A glutamine on a strand of the target, a YtkA-like domain-containing protein from Actinomycetes, offers its backbone for hydrogen bonding to a nanobody. Small hydrophobic residues flank it, and acidic ones lie nearby. All structures and binding effects described here are computed, not measured.

Target sequence: MKVAGTRYTVTVLPADPVEVWVTSGRVEAVTLAAVMPSMGHARPPVGTVQADVGRFVAEEDMFAMDGVWELSITLSGAQGREVITFSAVIST

Starting nanobody: QVQLVESGGGSVQAGGSLRLSCAASGRTSSIITMAWFRQAPGKERENVAVILLKSGWTYYAESVKGRFTISRDNAKNTVYLQMNSLKPEDTAVYYCAAMARTNVNIQGPSTYDYWGQGTQVTVSS

The predicted pose of the binder on its target:
């Protein structure tokens, strides 16, 4: 799933463990957040590790149940800090 | 803080198998990532395999894919390296490493905070 902000473009794999692949821009850090709008509860943010240059993998599973989630990706890098928010349908 | 103790090293003929263990003790609750590295004489230490402790996600160096398997037992604070189809070029001191850091590269030895003493693996033809 390809999403873009003003500074960064990424491909997101929205299944546990979530992966964020940076396709435009230089990113040094990625933090992930998610909320189920139907439940109104946000989970605590999840950090990532860098498996390869520009490939970030969530440190832990994010999705407790199937459904529609709003994901927020906080990216920090050479072009500054940006938050990209989008909806995804999560199924196991 | 955190102590890592490797075991299971030894000598084996090419084509053989060994299983390494790394037991972690101390303040282990903050550990995010554990890994195996190896260092052959005259070479730089290199990443072999990585595991994220919470999710079980794994990474392998290309030279060991399909032959080595990293696994974990979180209840025992232990990770394992099952090494199959061993080759003479696998001869090295194998090190267990761990880190509590986020947003860092998992392949570089400089990102890892804790290291074991190493265990020798020797593969003869």
């Amino acid at each position: 799933m390809k999403v873009a902000g003003t500074r960064y473009t990424v491909t997101v794999l929205p299944a546990d463990p979530v992966e964020v692949w940076v396709t435009s821009g230089r990113v040094e850090a990625v933090t992930l957040a998610a909320v189920m709008p139907s439940m109104g509860h946000a989970r605590p943010p999840v950090g990532t590790v860098q498996a390869d240059v520009g490939r970030f993998v969530a440190e832990e599973d994010m999705f407790a149940m199937d459904g529609v989630w709003e994901l927020s990706i906080t990216l920090s890098g050479a072009q500054g800090r940006e938050v990209i928010t989008f909806s995804a349908v999560i199924s196991t | 803080q955190v102590q890592l103790v490797e075991s299971g090293g030894g000598s084996v003929q090419a084509g053989g198998s060994l299983r390494l263990s790394c037991a972690a003790s101390g303040r282990t609750s903050s550990i995010i990532t554990m890994a195996w590295f190896r260092q052959a004489p005259g070479k730089e230490r290199e990443n072999v395999a990585v595991i994220l402790l919470k999710s079980g996600w794994t990474y392998y160096a290309e030279s060991v894919k399909g032959r080595f398997t990293i696994s974990r037992d979180n209840a025992k604070n232990t990770v394992y390296l099952q090494m199959n189809s061993l080759k003479p070029e696998d001869t090295a001191v194998y090190y267990c490493a761990a880190m509590a850091r986020t947003n860092v590269n998992i392949q570089g030895p400089s990102t890892y905070d804790y290291w074991g003493q190493g265990t020798q693996v020797t593969v003869s033809s």

Numbering runs sequentially along each chain, without an antibody scheme. The glutamine is target Gln50, and it pairs with the backbone of binder Val104 and Ile106 in the third binding loop, CDR3. From CDR2, binder Leu52 and Trp57 cover hydrophobic surface, and Lys54 forms a salt bridge with target Glu60. Each trial modifies the best design so far, called the baseline.

Trial 1 combines Thr33Ala in CDR1 with Asn105Asp in CDR3, and predicted affinity decreases sharply. Beforehand, Thr33 only grazes target Val49, as Asn105 does target Gln50; afterward, no reliable binding arrangement emerges. Such marginal contacts do not explain so large a loss. The starting design remains the baseline.

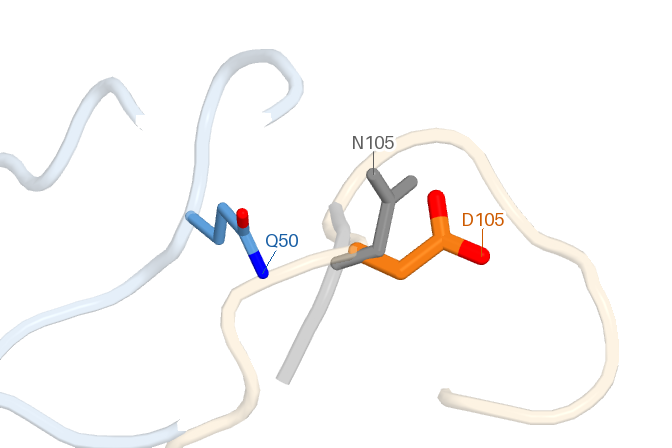
Asn105Asp is overlaid on the earlier pose beside target Gln50, with the old side chain gray, the new one orange and the target blue. Here and below, any dashes link polar atoms that lie close in one sampled model; the text follows the consensus of the predictions, so the two can differ.

Trial 2 introduces Ile32Phe, Leu52Met, Ser55Tyr and Thr102Ile, and the variant is predicted to bind far more weakly. In the baseline, Ile32 rests against target Glu59 and Leu52 against target Val49, while Thr102 hydrogen-bonds to the target at Glu59 and the Thr48 backbone. The variant cannot be placed with confidence. Losing the threonine hydroxyl could contribute, as could crowding by the new aromatic rings.

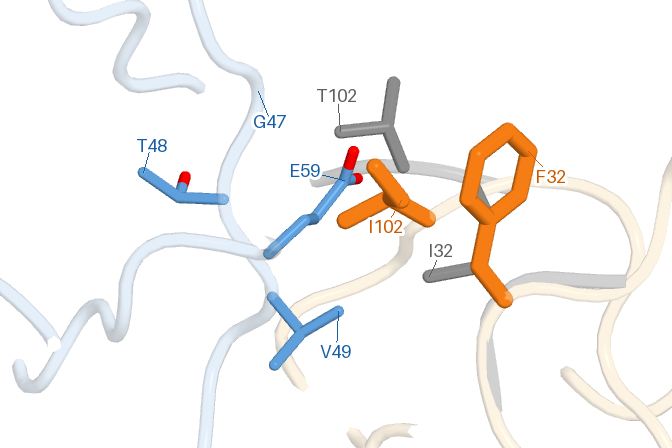
Thr102Ile and Ile32Phe are superimposed on the earlier pose near target Gly47, Thr48, Val49 and Glu59.

With Leu52Gln and Arg101Asn in trial 3, predicted affinity falls steeply. Leu52 ordinarily covers target Val49, whereas Arg101 in CDR3 only brushes target Val49 and Glu59. The new contacts are uncertain, but a polar amide is plausibly a poor partner for valine, and removing arginine takes positive charge away from an acidic surface.

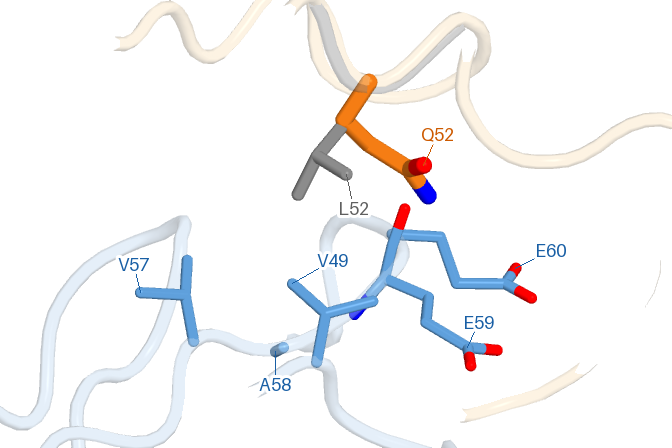
Leu52Gln is laid over the earlier pose among target Val49, Val57, Ala58, Glu59 and Glu60.

Trial 4 makes the CDR3 mutations Thr102Ser and Gln107Arg, and predicted affinity increases. Serine keeps the hydrogen bond to target Glu59 but gives up the one to the backbone of target Thr48. Arginine preserves the bond to the backbone of target Ala51 and turns a hydrogen bond with target Asp52 into a salt bridge. That charge pairing is a likely source of the gain, although neither mutation is tested alone. Both enter the baseline.

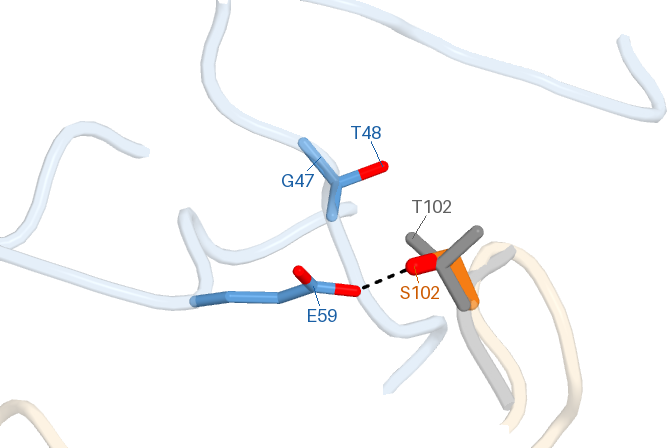
Thr102Ser is shown with target Gly47, Thr48 and Glu59.

Leu52Ile and Ser55Trp, the CDR2 mutations of trial 5, give a design predicted to bind much more weakly. Baseline Leu52 lies against target Val49, and Ser55 now lies against target Glu60. The variant has no dependable pose. Isoleucine branches closer to the backbone than leucine, and tryptophan is far larger than serine, so either may fit poorly.

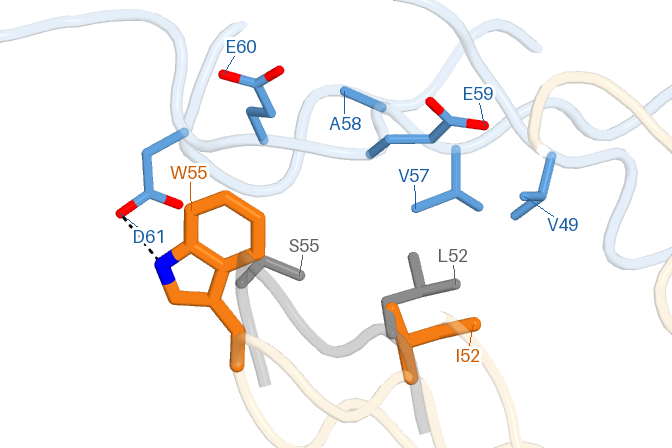
Ser55Trp and Leu52Ile appear with target Val49 and the stretch from Val57 to Asp61.

Trial 6 brings together Thr33Met, Leu52Arg, Ser102Pro and Asn105Tyr, and predicted affinity decreases greatly. Proline has no hydroxyl to replace the serine bond to target Glu59, and it restricts the loop backbone. Arginine puts a charge where leucine meets target Val49, while the other mutations enlarge residues at the margin of the interface. With the complex unresolved, any of these could be responsible.

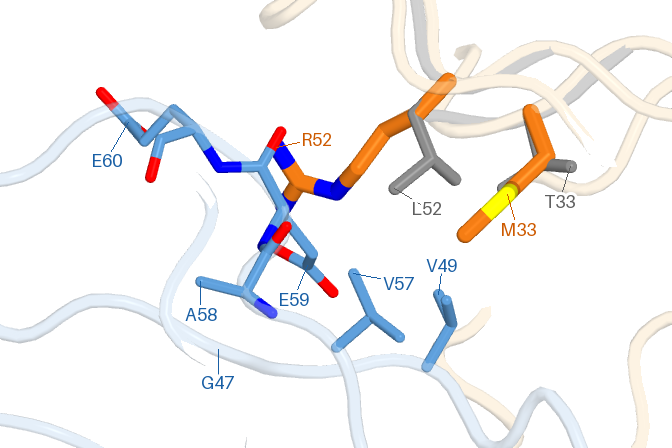
Leu52Arg and Thr33Met are overlaid on the earlier pose near target Gly47, Val49, Val57 and Glu59.

In trial 7, Leu52Met, Arg101Asn, Ser102Ile and Asn105Gln produce a large decrease in predicted affinity. Of the replaced residues, Leu52 and Ser102 make the substantial contacts, with target Val49 and Glu59 respectively, and the variant yields no trustworthy interface. Met52 and Ile102 also occur together in trial 2, which casts suspicion on them without separating their effects.

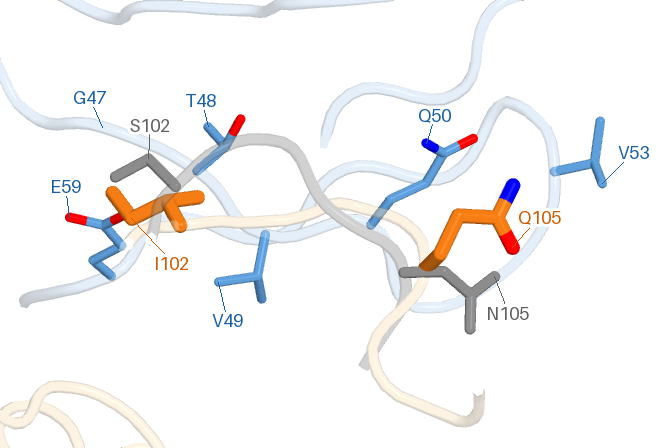
Ser102Ile and Asn105Gln are mapped onto the earlier pose beside target Thr48, Val49, Gln50 and Glu59.

Trial 8 pairs Ser55Ala with Arg107Leu, and the nanobody is predicted to bind far more weakly. Its position on the target becomes uncertain. A leucine side chain can reproduce neither the salt bridge to target Asp52 nor a hydrogen bond to the backbone of target Ala51. This offers a reasonable explanation, though removing the serine hydroxyl beside target Glu60 may also matter.

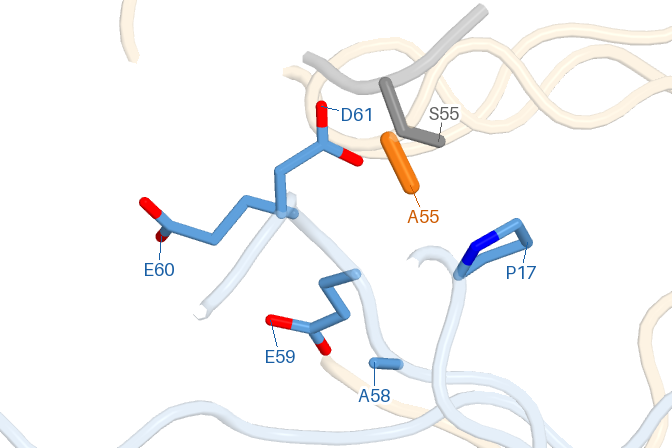
Ser55Ala is set on the earlier pose with target Pro17, Ala58, Glu59, Glu60 and Asp61.

Trial 9 tests Ile106Leu with Arg107Leu, and predicted affinity drops sharply. In the baseline, Ile106 sits against target Val49 and Ala51 while its backbone pairs with target Gln50. No convincing pose remains after the change. Altered branching might disturb that fit, but the feature shared with trial 8 is the loss of the arginine facing target Asp52.

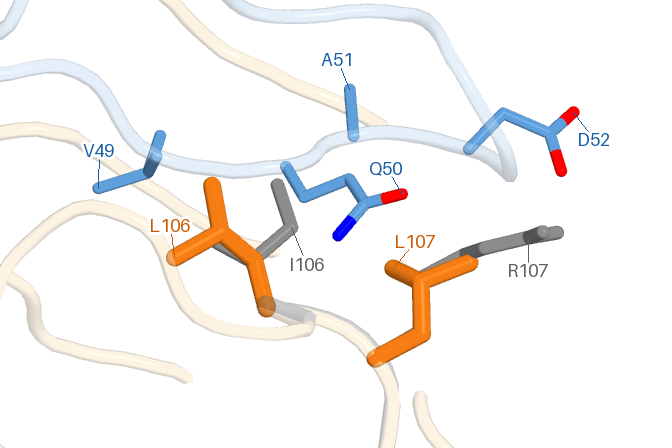
Ile106Leu and Arg107Leu are superimposed on the earlier pose along target Val49, Gln50, Ala51 and Asp52.

The mutations in trial 10 are Lys54Ile and Asn103His, and predicted binding is much weaker. Asn103 normally nestles against target Ala29 and hydrogen-bonds to target Thr48 and the backbone of target Val30. A histidine ring may not match that geometry, and isoleucine cannot replace the Lys54 salt bridge to target Glu60. The variant's placement is too doubtful to distinguish these possibilities.

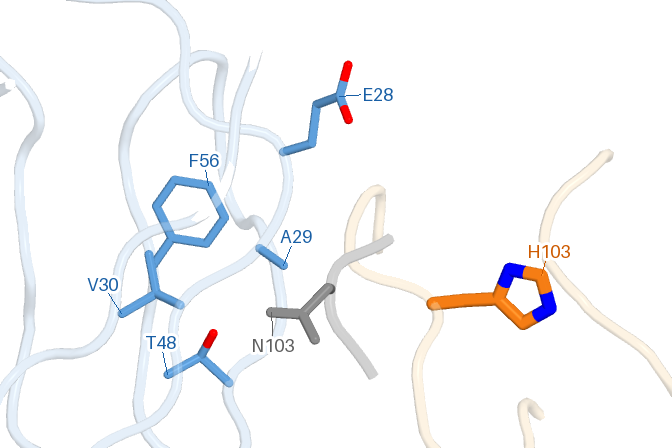
Asn103His is laid over the earlier pose among target Glu28, Ala29, Val30, Thr48 and Phe56.

Trial 11 introduces Leu53Arg, Trp57Phe, Asn105Asp and Thr111Asn, and the design is predicted to bind more tightly. Phe57 retains the tryptophan's contacts with target Pro17, Ala51 and Val57 and adds target Arg55. Elsewhere, binder Arg107 settles against target Asp52. Position 105 still only skims target Gln50, and positions 53 and 111 make no consistent contact before or after. The added packing may help, but no single mutation can be credited. All four are carried forward.

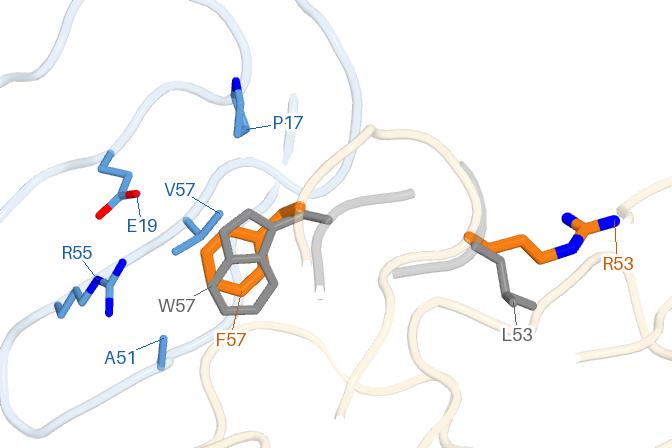
Trp57Phe and Leu53Arg are shown with target Pro17, Glu19, Ala51, Arg55 and Val57.

Val104Gly and Gly108Tyr, both in CDR3, leave predicted affinity about unchanged in trial 12. Glycine maintains the backbone hydrogen bond to target Gln50, which suggests that this bond does not need the valine side chain. Position 108 has no lasting contact as either residue. Binder Asp105 gains packing against target Gln50, while Arg107 loses its bond to the backbone of target Ala51. The baseline is retained.

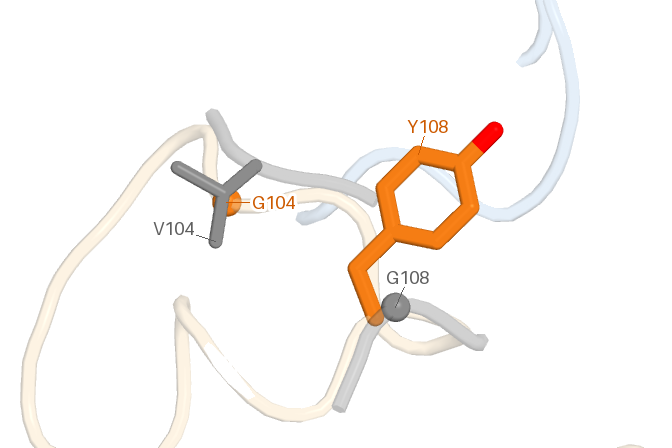
Val104Gly and Gly108Tyr are shown with no target residue near enough to draw.

Trial 13 combines Thr33Ala with Val104Gly, and the variant is predicted to bind about as tightly as the baseline. Gly104 again pairs with target Gln50, and Ala33 gives up a faint contact with target Val49. Hydrogen bonds from Ser102 to target Glu59 and from Arg107 to target Ala51 disappear, so neither seems indispensable here. The mutations are not kept.

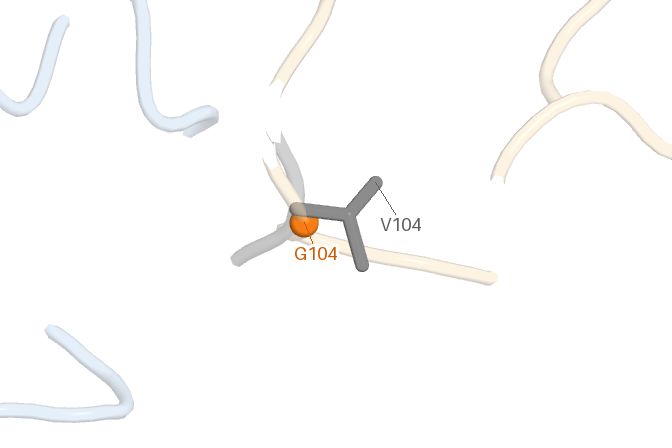
Val104Gly is shown without target residues, as none lies close enough.

Trial 14 makes Ile32Arg, Leu52Asp, Tyr59Arg and Arg101Ile, and predicted affinity decreases steeply. Baseline Ile32 and Leu52 press against target Glu59 and Val49 respectively, whereas binder Tyr59 and Arg101 are peripheral. The new complex cannot be modelled reliably. Asp52 in the binder is a plausible liability, since it would place a negative charge against a hydrophobic residue and near the target's glutamates.

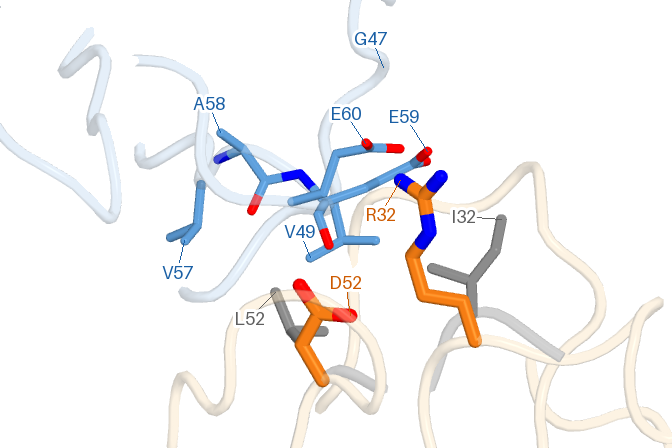
Leu52Asp and Ile32Arg are overlaid on the earlier pose near target Val49, Val57, Glu59 and Glu60.

With Phe57Asn and Arg107Ile, the design in trial 15 is predicted to bind far more weakly. Asn57 still reaches target Pro17 but loses the ring's contacts with target Ala51, Arg55 and Val57. Ile107 leans on target Ala51, giving up the hydrogen bond there and the salt bridge to target Asp52. Binder Tyr59 picks up contacts with target Ala51 and Val57, apparently too little to offset the lost ring and charge.

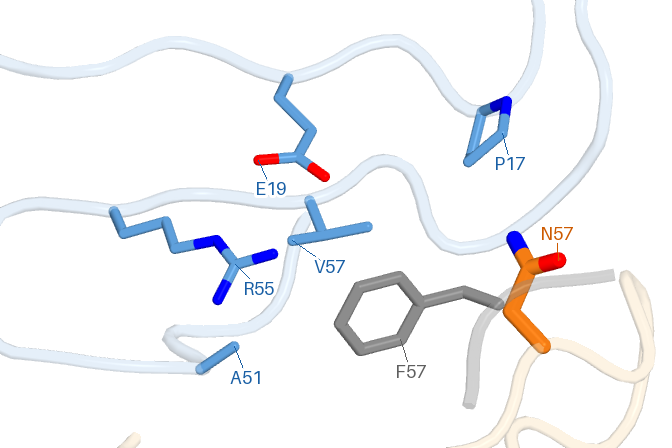
Phe57Asn appears beside target Pro17, Glu19, Ala51, Arg55 and Val57.

Trial 16 changes neighboring CDR2 residues with Lys54Glu and Ser55Thr, and predicted affinity decreases greatly. In this baseline, Lys54 lies along target Glu60; its replacement loses that contact and only grazes target Glu59. Thr55 keeps the serine's contact with target Glu60 and adds target Pro17, while Arg107 loses its bond to target Ala51. Repulsion between Glu54 and the target's acidic loop is the simplest inference, though threonine may contribute.

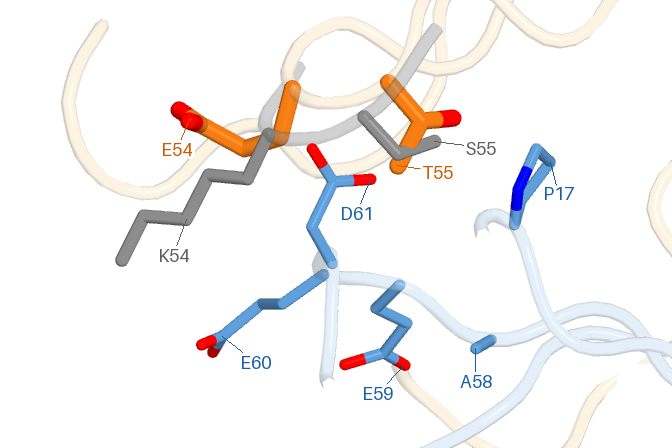
Ser55Thr and Lys54Glu are shown with target Pro17, Ala58, Glu59, Glu60 and Asp61.

Trial 17 restores two starting residues through Phe57Trp and Asp105Asn, and predicted affinity stays about level. Tryptophan covers target Pro17, Ala51 and Val57 but not Arg55, position 105 remains marginal, and Arg107 loses its close packing on target Asp52. Either ring therefore seems acceptable. The gain in trial 11 may owe something to binder Arg53 or Asn111, although their contacts do not show how. The baseline keeps Phe57 and Asp105.

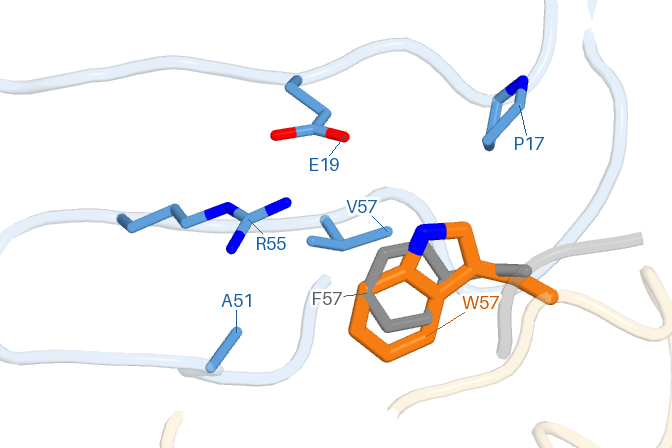
Phe57Trp is shown among target Pro17, Glu19, Ala51, Arg55 and Val57.

In trial 18, Thr33Ala accompanies the CDR3 mutation Met99Leu, and predicted affinity increases. Ala33 loses the threonine's light touch on target Val49, while Leu99 just reaches that residue, where methionine makes no regular contact. These small shifts do not readily explain the gain. Thr33Ala brings no improvement alongside Val104Gly in trial 13, which hints at a role for Leu99 without isolating it. Both mutations are kept.

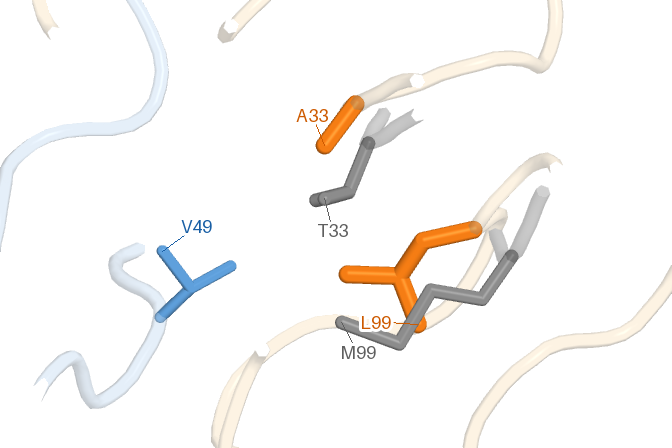
Thr33Ala and Met99Leu are shown beside target Val49.

The best design thus carries Thr33Ala, Leu53Arg, Trp57Phe, Met99Leu, Thr102Ser, Asn105Asp, Gln107Arg and Thr111Asn, and is predicted to bind far more tightly than the start, with a confidently modelled interface. It contains both mutations from trial 1, showing how strongly a predicted effect can depend on the surrounding sequence.

Final nanobody: QVQLVESGGGSVQAGGSLRLSCAASGRTSSIIAMAWFRQAPGKERENVAVILRKSGFTYYAESVKGRFTISRDNAKNTVYLQMNSLKPEDTAVYYCAALARSNVDIRGPSNYDYWGQGTQVTVSS

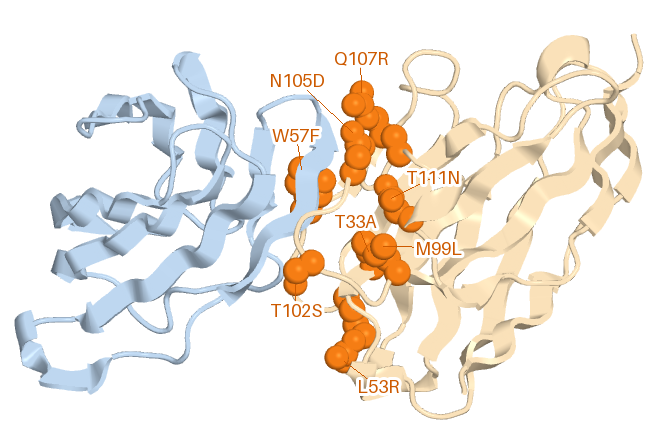
The final complex shows the target in pale blue and the binder in pale orange, with side chains that differ from the start as orange spheres.

Against this target, the predictions favor a CDR3 whose backbone pairs with target Thr48 and Gln50 through binder positions 103, 104 and 106. Asparagine at 103 also reaches target Ala29 and Val30, and isoleucine at 106 covers target Val49 and Ala51, while 104 accepts valine or glycine. From CDR2, they favor leucine at 52 against target Val49 and an aromatic ring at 57 over target Pro17, Ala51 and Val57. Around this hydrophobic center, the target's acids are best met by binder Arg107 at Asp52, by Lys54 and a small Ser55 at Glu60, and by Ile32 and a small hydroxyl side chain at 102 beside Glu59.

The predictions disfavor designs with a negative charge at binder position 54, a hydrophobic residue at 102 or 107, a bulky one at 55, a small polar one at 57, or a replacement for Leu52 or Asn103. Because each of these changes appears only alongside other mutations, the warnings are firmest where they recur, at positions 52, 55, 102 and 107.